Side-chain changes in a minibinder against archease

The binder covers a helical face of protein archease from unclassified Acidobacteriota, together with neighbouring strands and loops. This surface mixes exposed aromatic and aliphatic side chains with acidic and basic ones. All structures and binding outcomes described here are computed predictions, not measurements.

Target sequence: MSVPRGYEYFEHTADVGALVRGVTLPRLFENASKAMFDLVCDRRAVRPRRAVRIAVNGSSLEDLLVRWLSELLFRLETDDMLFSTFSVDRVDRALLRARGTARGESIDRTRHALRREVKAVTYHQIRLVRGRSAWRVRIVFDV

Starting 93-residue minibinder: MEKEPVLLMGMEGGSSAVSAEGAEESLKKYLELLKEGKVDVEEVIKKLKTGVRFLKRMIKFLKDEETKKKELEEKYEVFKKYVKEFEEVKKKQ

Predicted complex (target, then binder):
């Protein structure tokens, strides 16, 4: 039975890992984004009021994903913004570019229940592979 | 006078691939806006310091990625330089 949300967490010493799946690379990137922000907060309480365009270039699909997630984390930290929905338009394998939109709002401490601090998205043993029916990746977050 | 929001990496659609040169170009624009009274110097300093801390963490977690590490180190140095630049402007106020 598939995992409806496209990811499962696992413990990794003091950190948290996620096994993420997507039938396409854009869906994989979206599900990875959801996995990261579900660690941070209850995404159901974050209204998708403000759209932020995200564009990253990388040196591999794994690097591209880390850079995508790191950009979202950077916006959280510098702009105090939480995201609830993610629309990845393109993941260009040949050019190693990813483009899309994240939607959310400024942190509201009366409505947003913050969970874990995610300090970094790591490259630790990251492997992005095409499986039989889906793309899969293992991500470790420093929390 | 209207103040411009400070968005260090996302001003024109955001990219983690923004080079150290691009970051410096953007920060020079904020210095000009500061001279025009269009940006809050405290907000710029706060966001730059947050960026410094974030880049330092990113560099720490790069393993066997020397080219990417060098890219981030260059950007980190630019952010640190401009923390000092904006702090000096603040002192003169």

At the start, the binder's second helix lays Phe54 against target Ser70, Leu73 and Phe74, and Phe61 against target Ala120 and Thr122. A loop near the binder's N-terminus and its third helix add further contacts. Each round makes one mutation in the current lead, the best design so far, and is judged against it.

Round 1 changes arginine 57 to lysine in the second helix, and predicted binding is essentially unchanged. Lysine keeps the hydrogen bond to the backbone of target Lys119 but loses the salt bridge with target Glu77, which suggests that this bridge is dispensable. The starting design remains the current lead.

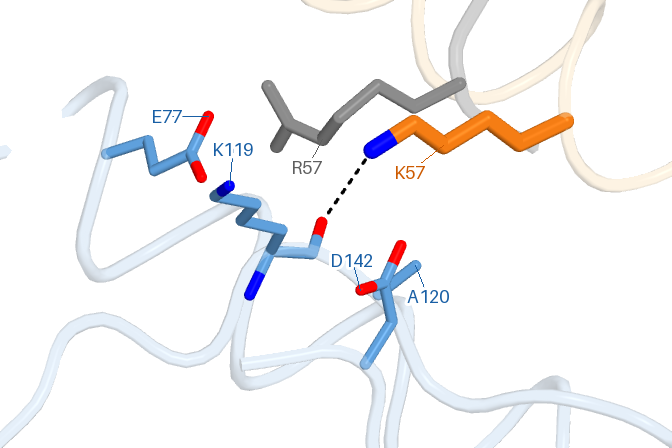
Arginine 57 to lysine, with the old side chain in gray, the new one in orange, and target Glu77, Lys119, Ala120 and Asp142 in blue. Throughout, dashed lines are the polar contacts of just the one model drawn; the description keeps to bonds found in a majority of the models.

In round 2, leucine 62 to serine in the same helix is predicted to boost binding. Leucine rests on target Tyr123, whereas serine only grazes it and binder Leu72 now reaches the ring. The smaller residue may let its neighbours settle differently. Ser62 is carried forward.

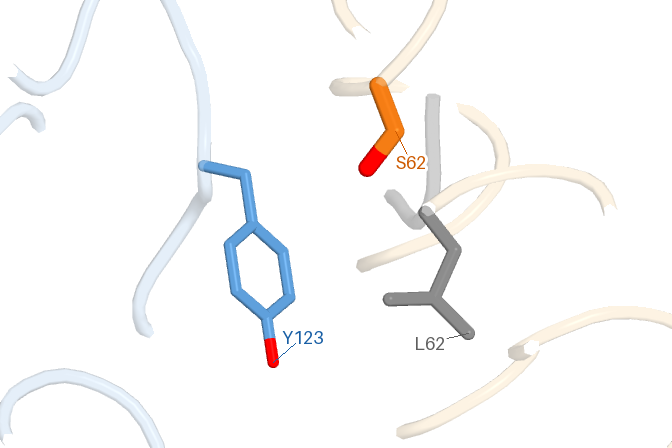
Leucine 62 to serine, beside target Tyr123.

Round 3 takes methionine 58 to tryptophan, also in the second helix, and diminishes predicted binding. In the current lead the methionine lies against target Tyr123, but the variant cannot be placed reliably on the target. A rigid indole may be too bulky here, and methionine stays.

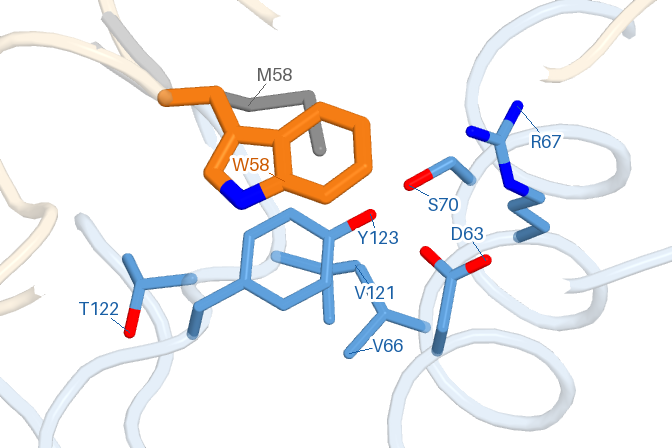
Methionine 58 to tryptophan, overlaid on the earlier pose near target Ser70, Val121 and Tyr123.

Serine 16 to aspartate, a loop mutation in round 4, is predicted to diminish binding sharply and is dropped. Serine has no persistent target contact in the current lead, and the variant has no dependable bound arrangement, so contacts do not explain the loss.

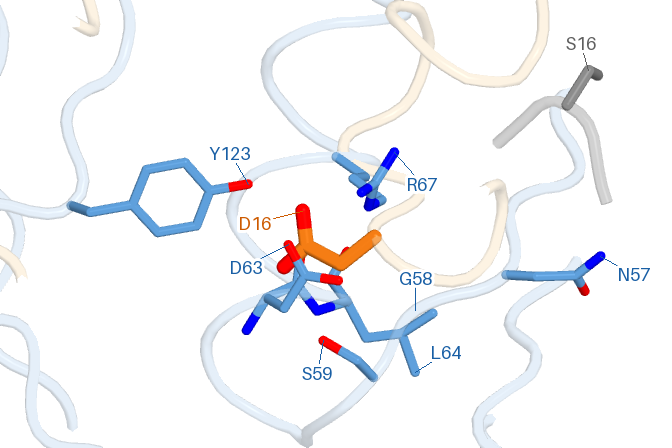
Serine 16 to aspartate, overlaid on the earlier pose near target Ser59, Asp63 and Arg67.

Round 5 changes arginine 57 to aspartate, greatly diminishing modelled binding. In the current lead, arginine lies along target Lys119 and Ala120 and pairs with target Asp142, while the variant's placement is uncertain. Since lysine is tolerated, the position probably needs a long, positive side chain near the target's acidic groups. Arginine is retained.

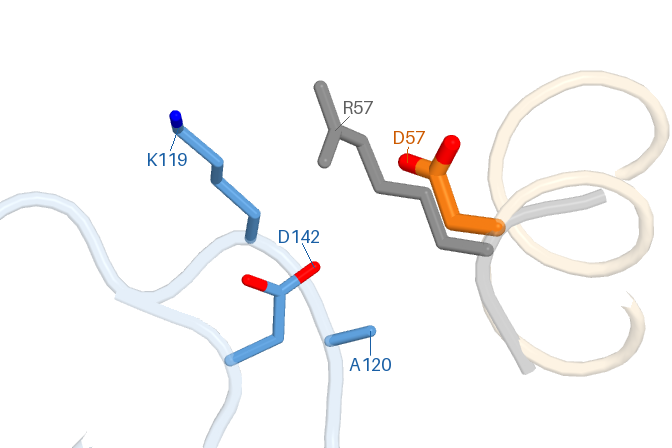
Arginine 57 to aspartate, overlaid on the earlier pose near target Lys119, Ala120 and Asp142.

With glycine 10 to valine in round 6, binding is predicted to diminish. The backbone of this loop glycine hydrogen-bonds to target Glu71, and no reliable complex emerges with valine. A branched side chain may crowd the loop or restrict its shape, so glycine stays.

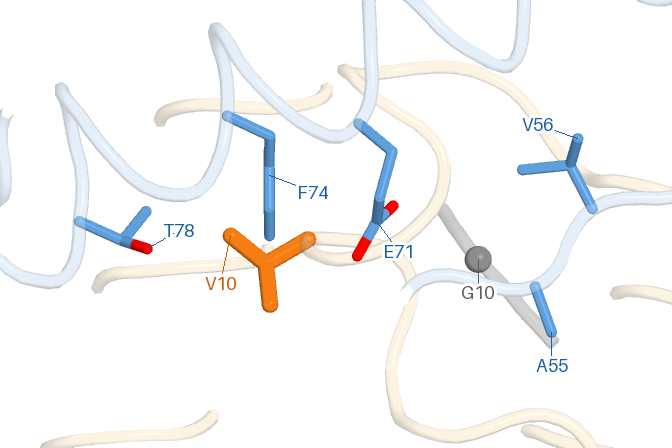
Glycine 10 to valine, overlaid on the earlier pose near target Glu71, Phe74 and Thr78.

Round 7 changes lysine 68 to tyrosine in the third helix and gives a large predicted boost in binding. Lysine touches target Tyr123 and bonds with target Ser59 and Asp63, but holds its charge close to that of target Arg67. Tyrosine lies against both Arg67 and Tyr123, plausibly replacing repulsion with broad ring contact. The binder also shifts, bringing its loop residues 7 to 9 against target Arg75 and Asp79, which may contribute. Tyr68 joins the current lead.

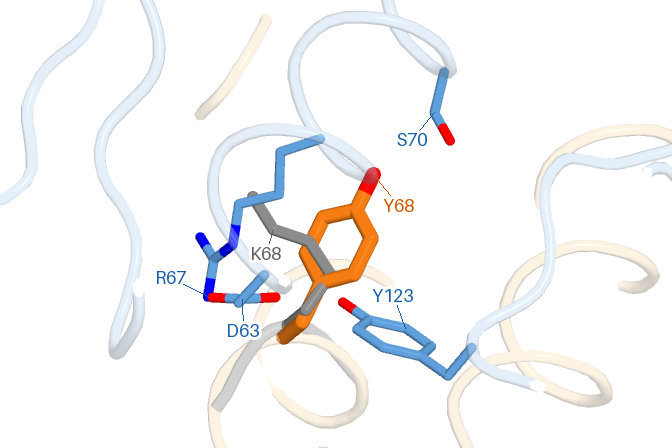
Lysine 68 to tyrosine near target Asp63, Arg67 and Tyr123, with the old binder overlaid on the new pose.

In round 8, threonine 67 to tyrosine in the third helix strongly diminishes predicted binding. Threonine only brushes target Arg67, and tyrosine only brushes target Ser59. However, the binder moves and its residues 7 to 9 lose their contacts with target Arg75 and Asp79, a likely source of the cost. The mutation is discarded.

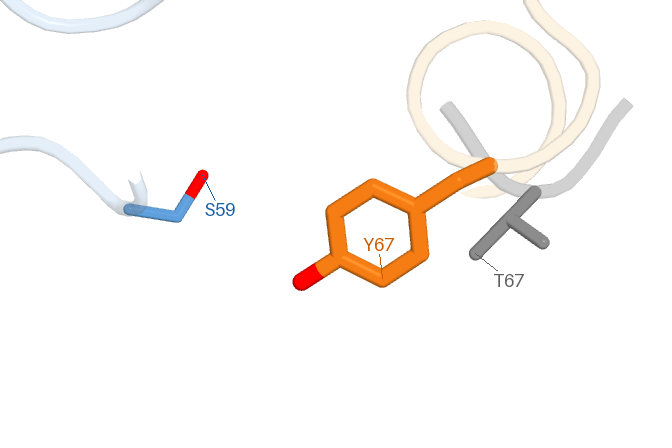
Threonine 67 to tyrosine near target Ser59, with the old binder overlaid on the new pose.

Leucine 7 to phenylalanine, in round 9, is predicted to boost binding. Leucine contacts target Asp79, while the larger ring also reaches target Arg50 and Met81, and binder Met11 gains contact with Met81. Wider coverage of this patch probably secures the loop. Phe7 is carried forward.

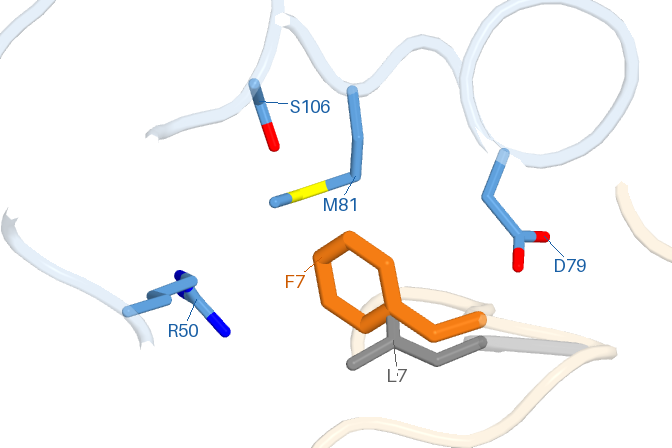
Leucine 7 to phenylalanine, among target Arg50, Asp79, Met81 and Ser106.

Round 10 changes tyrosine 68 to isoleucine, and predicted binding diminishes steeply. Isoleucine still touches target Arg67 and Tyr123 and adds target Asp63, although binder Leu8 and Met58 lose contact with target Thr78 and Ala120, respectively. The local contacts alone do not explain the drop, but a flat ring may fit better than a branched chain. Tyrosine stays.

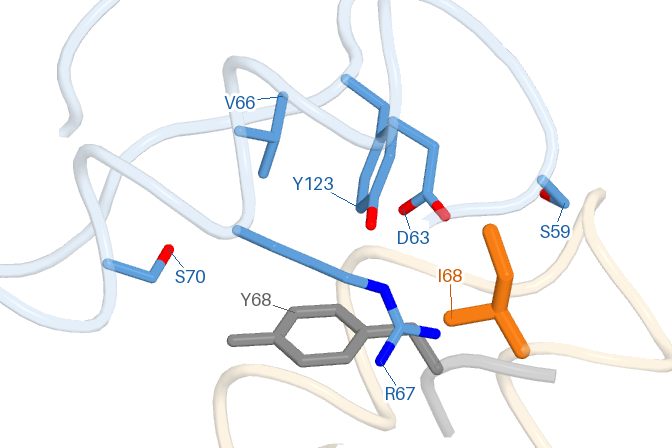
Tyrosine 68 to isoleucine, beside target Asp63, Arg67 and Tyr123.

Tyrosine 68 to glutamate, in round 11, is also predicted to diminish binding greatly. The ring that meets target Arg67 and Tyr123 is gone, and the variant has no trustworthy placement. Glutamate may also repel target Asp63. Tyrosine is kept, having outperformed positive, aliphatic and negative side chains here.

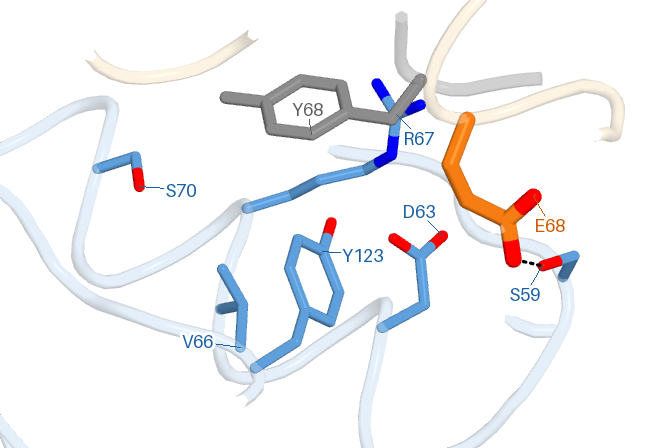
Tyrosine 68 to glutamate, beside target Asp63, Arg67 and Tyr123.

Round 12, methionine 58 to asparagine, leaves predicted binding about level. Methionine now rests on target Ala120, whereas asparagine only skims target Ser70, Lys119 and Ala120. Taken with the tryptophan result, this suggests that losing contact here matters less than adding bulk. The current lead is unchanged.

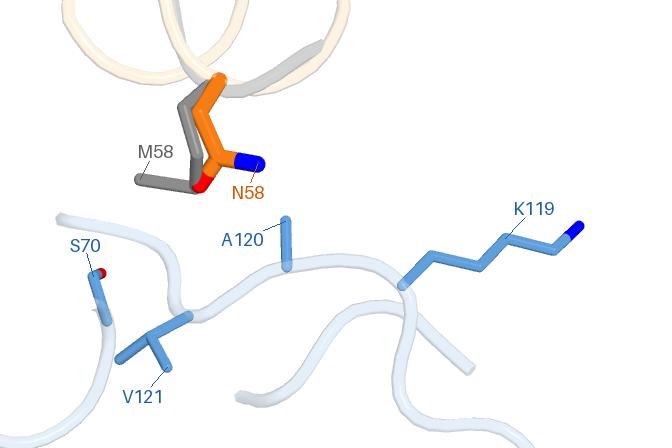
Methionine 58 to asparagine, near target Ser70, Lys119 and Ala120.

In round 13, methionine 11 to serine makes little difference to modelled binding. Methionine lies against target Arg50, Val52 and Met81. Serine still touches Arg50, hydrogen-bonds to it, and pairs backbone to backbone with target Arg53. These polar bonds may offset the loop's lost nonpolar contact. Methionine is retained.

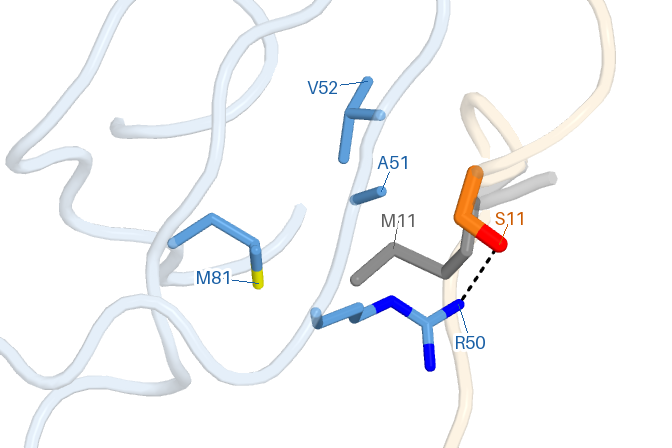
Methionine 11 to serine, near target Arg50, Val52 and Met81.

Round 14 changes phenylalanine 54 to serine, and predicted binding holds steady. The ring covers target Leu73, Phe74 and Glu77. Serine keeps contact with Phe74 and hydrogen-bonds to Glu77, while binder Met58 moves from target Ala120 to Phe74, perhaps compensating for the missing ring. The current lead keeps Phe54.

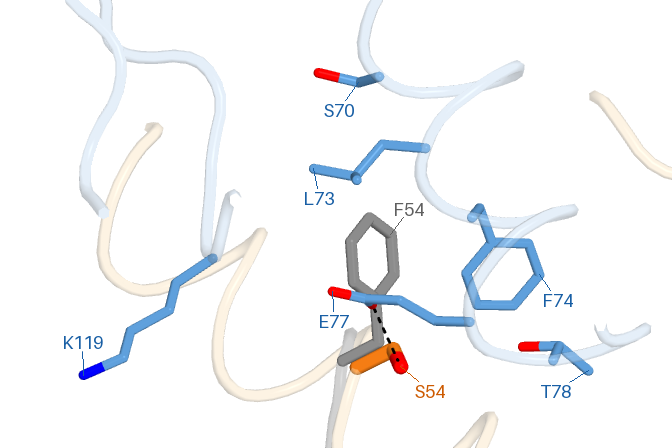
Phenylalanine 54 to serine, facing target Leu73, Phe74 and Glu77.

Leucine 8 to arginine, in round 15, is predicted to diminish binding. Leucine sits on target Thr78, with its backbone bonded to target Asp79. Arginine touches Asp79 without that bond and approaches the positive target Arg50. The binder shifts and its Phe7 leaves target Arg50, Asp79 and Met81, possibly because repulsion displaces the loop. Leucine stays.

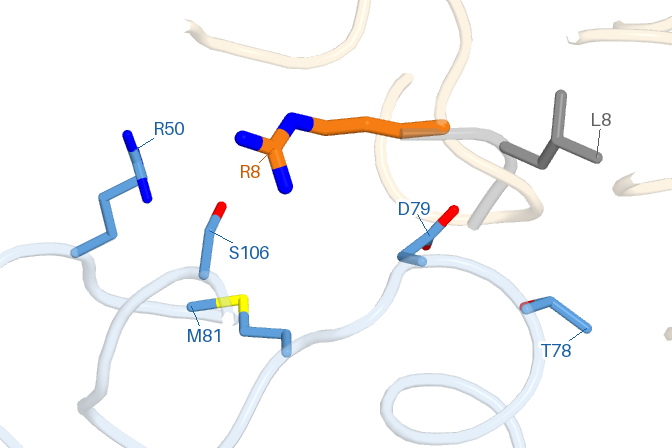
Leucine 8 to arginine, near target Arg50, Thr78 and Asp79.

Round 16 changes lysine 75 to arginine in the binder's third helix, boosting predicted binding. Both residues form a salt bridge with target Glu71, but arginine's broader charged group may offer better geometry. Elsewhere, binder Met9 gains contact with target Asp79, and binder Thr67 hydrogen-bonds to target Arg67. The mutation enters the current lead.

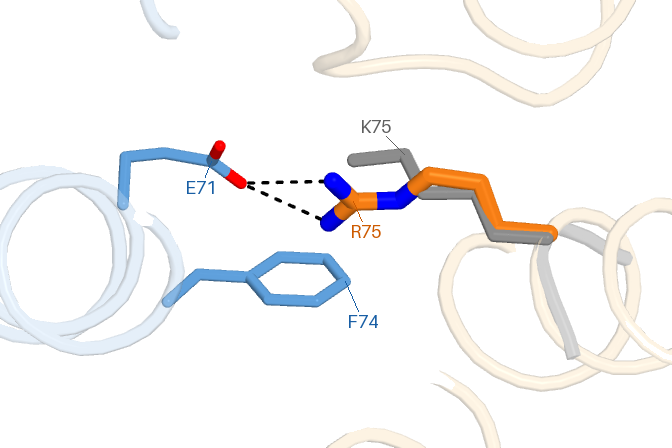
Lysine 75 to arginine, beside target Glu71 and Phe74.

In round 17, valine 18 to serine in the loop has no clear effect on predicted binding. Both residues touch target Glu71, and serine adds a hydrogen bond to the backbone of target Ala55. That bond may merely replace one with water. Valine is retained.

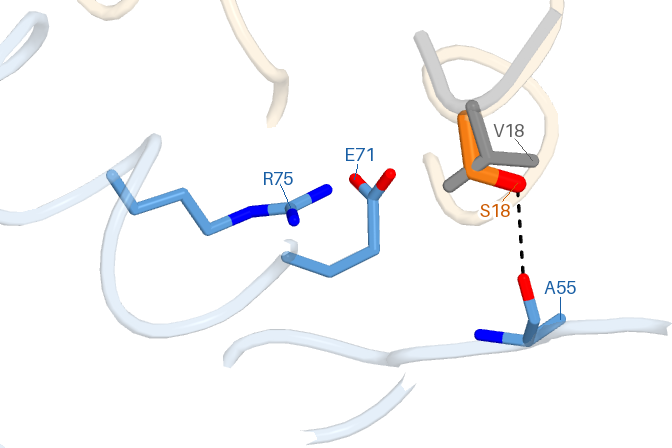
Valine 18 to serine, near target Ala55, Glu71 and Arg75.

The best design overall comes from round 16 and combines leucine 7 to phenylalanine, leucine 62 to serine, lysine 68 to tyrosine and lysine 75 to arginine. Together they are predicted to boost binding greatly over the start.

Final sequence: MEKEPVFLMGMEGGSSAVSAEGAEESLKKYLELLKEGKVDVEEVIKKLKTGVRFLKRMIKFSKDEETYKKELEERYEVFKKYVKEFEEVKKKQ

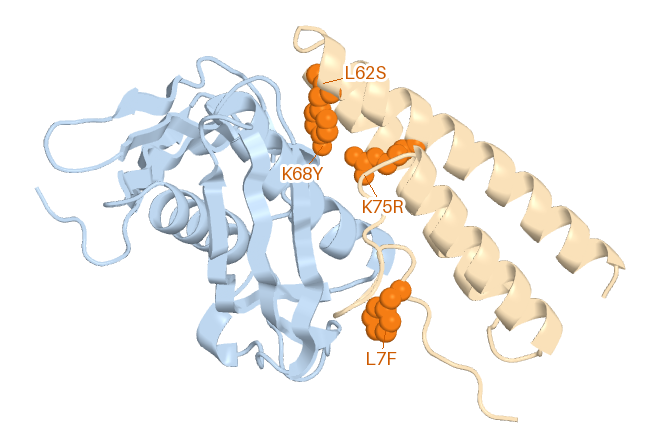
The whole final complex, with the target in pale blue, the binder in pale orange, and side chains that differ from the start as orange spheres.

Against this target, the predictions favor aromatic residues on separate patches: tyrosine at binder position 68 against target Arg67 and Tyr123, and phenylalanine at position 7 against target Arg50, Asp79 and Met81. They also favor arginine at binder position 75 opposite target Glu71, a long positive side chain at 57, serine over leucine at 62, and a loop whose backbone bonds to target Arg75 and Asp79. Binder Phe54 and Phe61 cover the surface around target Phe74 and Ala120, although Phe61 is untested and positions 11, 18, 54 and 58 each accept a smaller polar residue. The predictions disfavor acidic residues at binder positions 16, 57 and 68, lysine or isoleucine at 68, arginine at 8, and added bulk at 10, 58 and 67.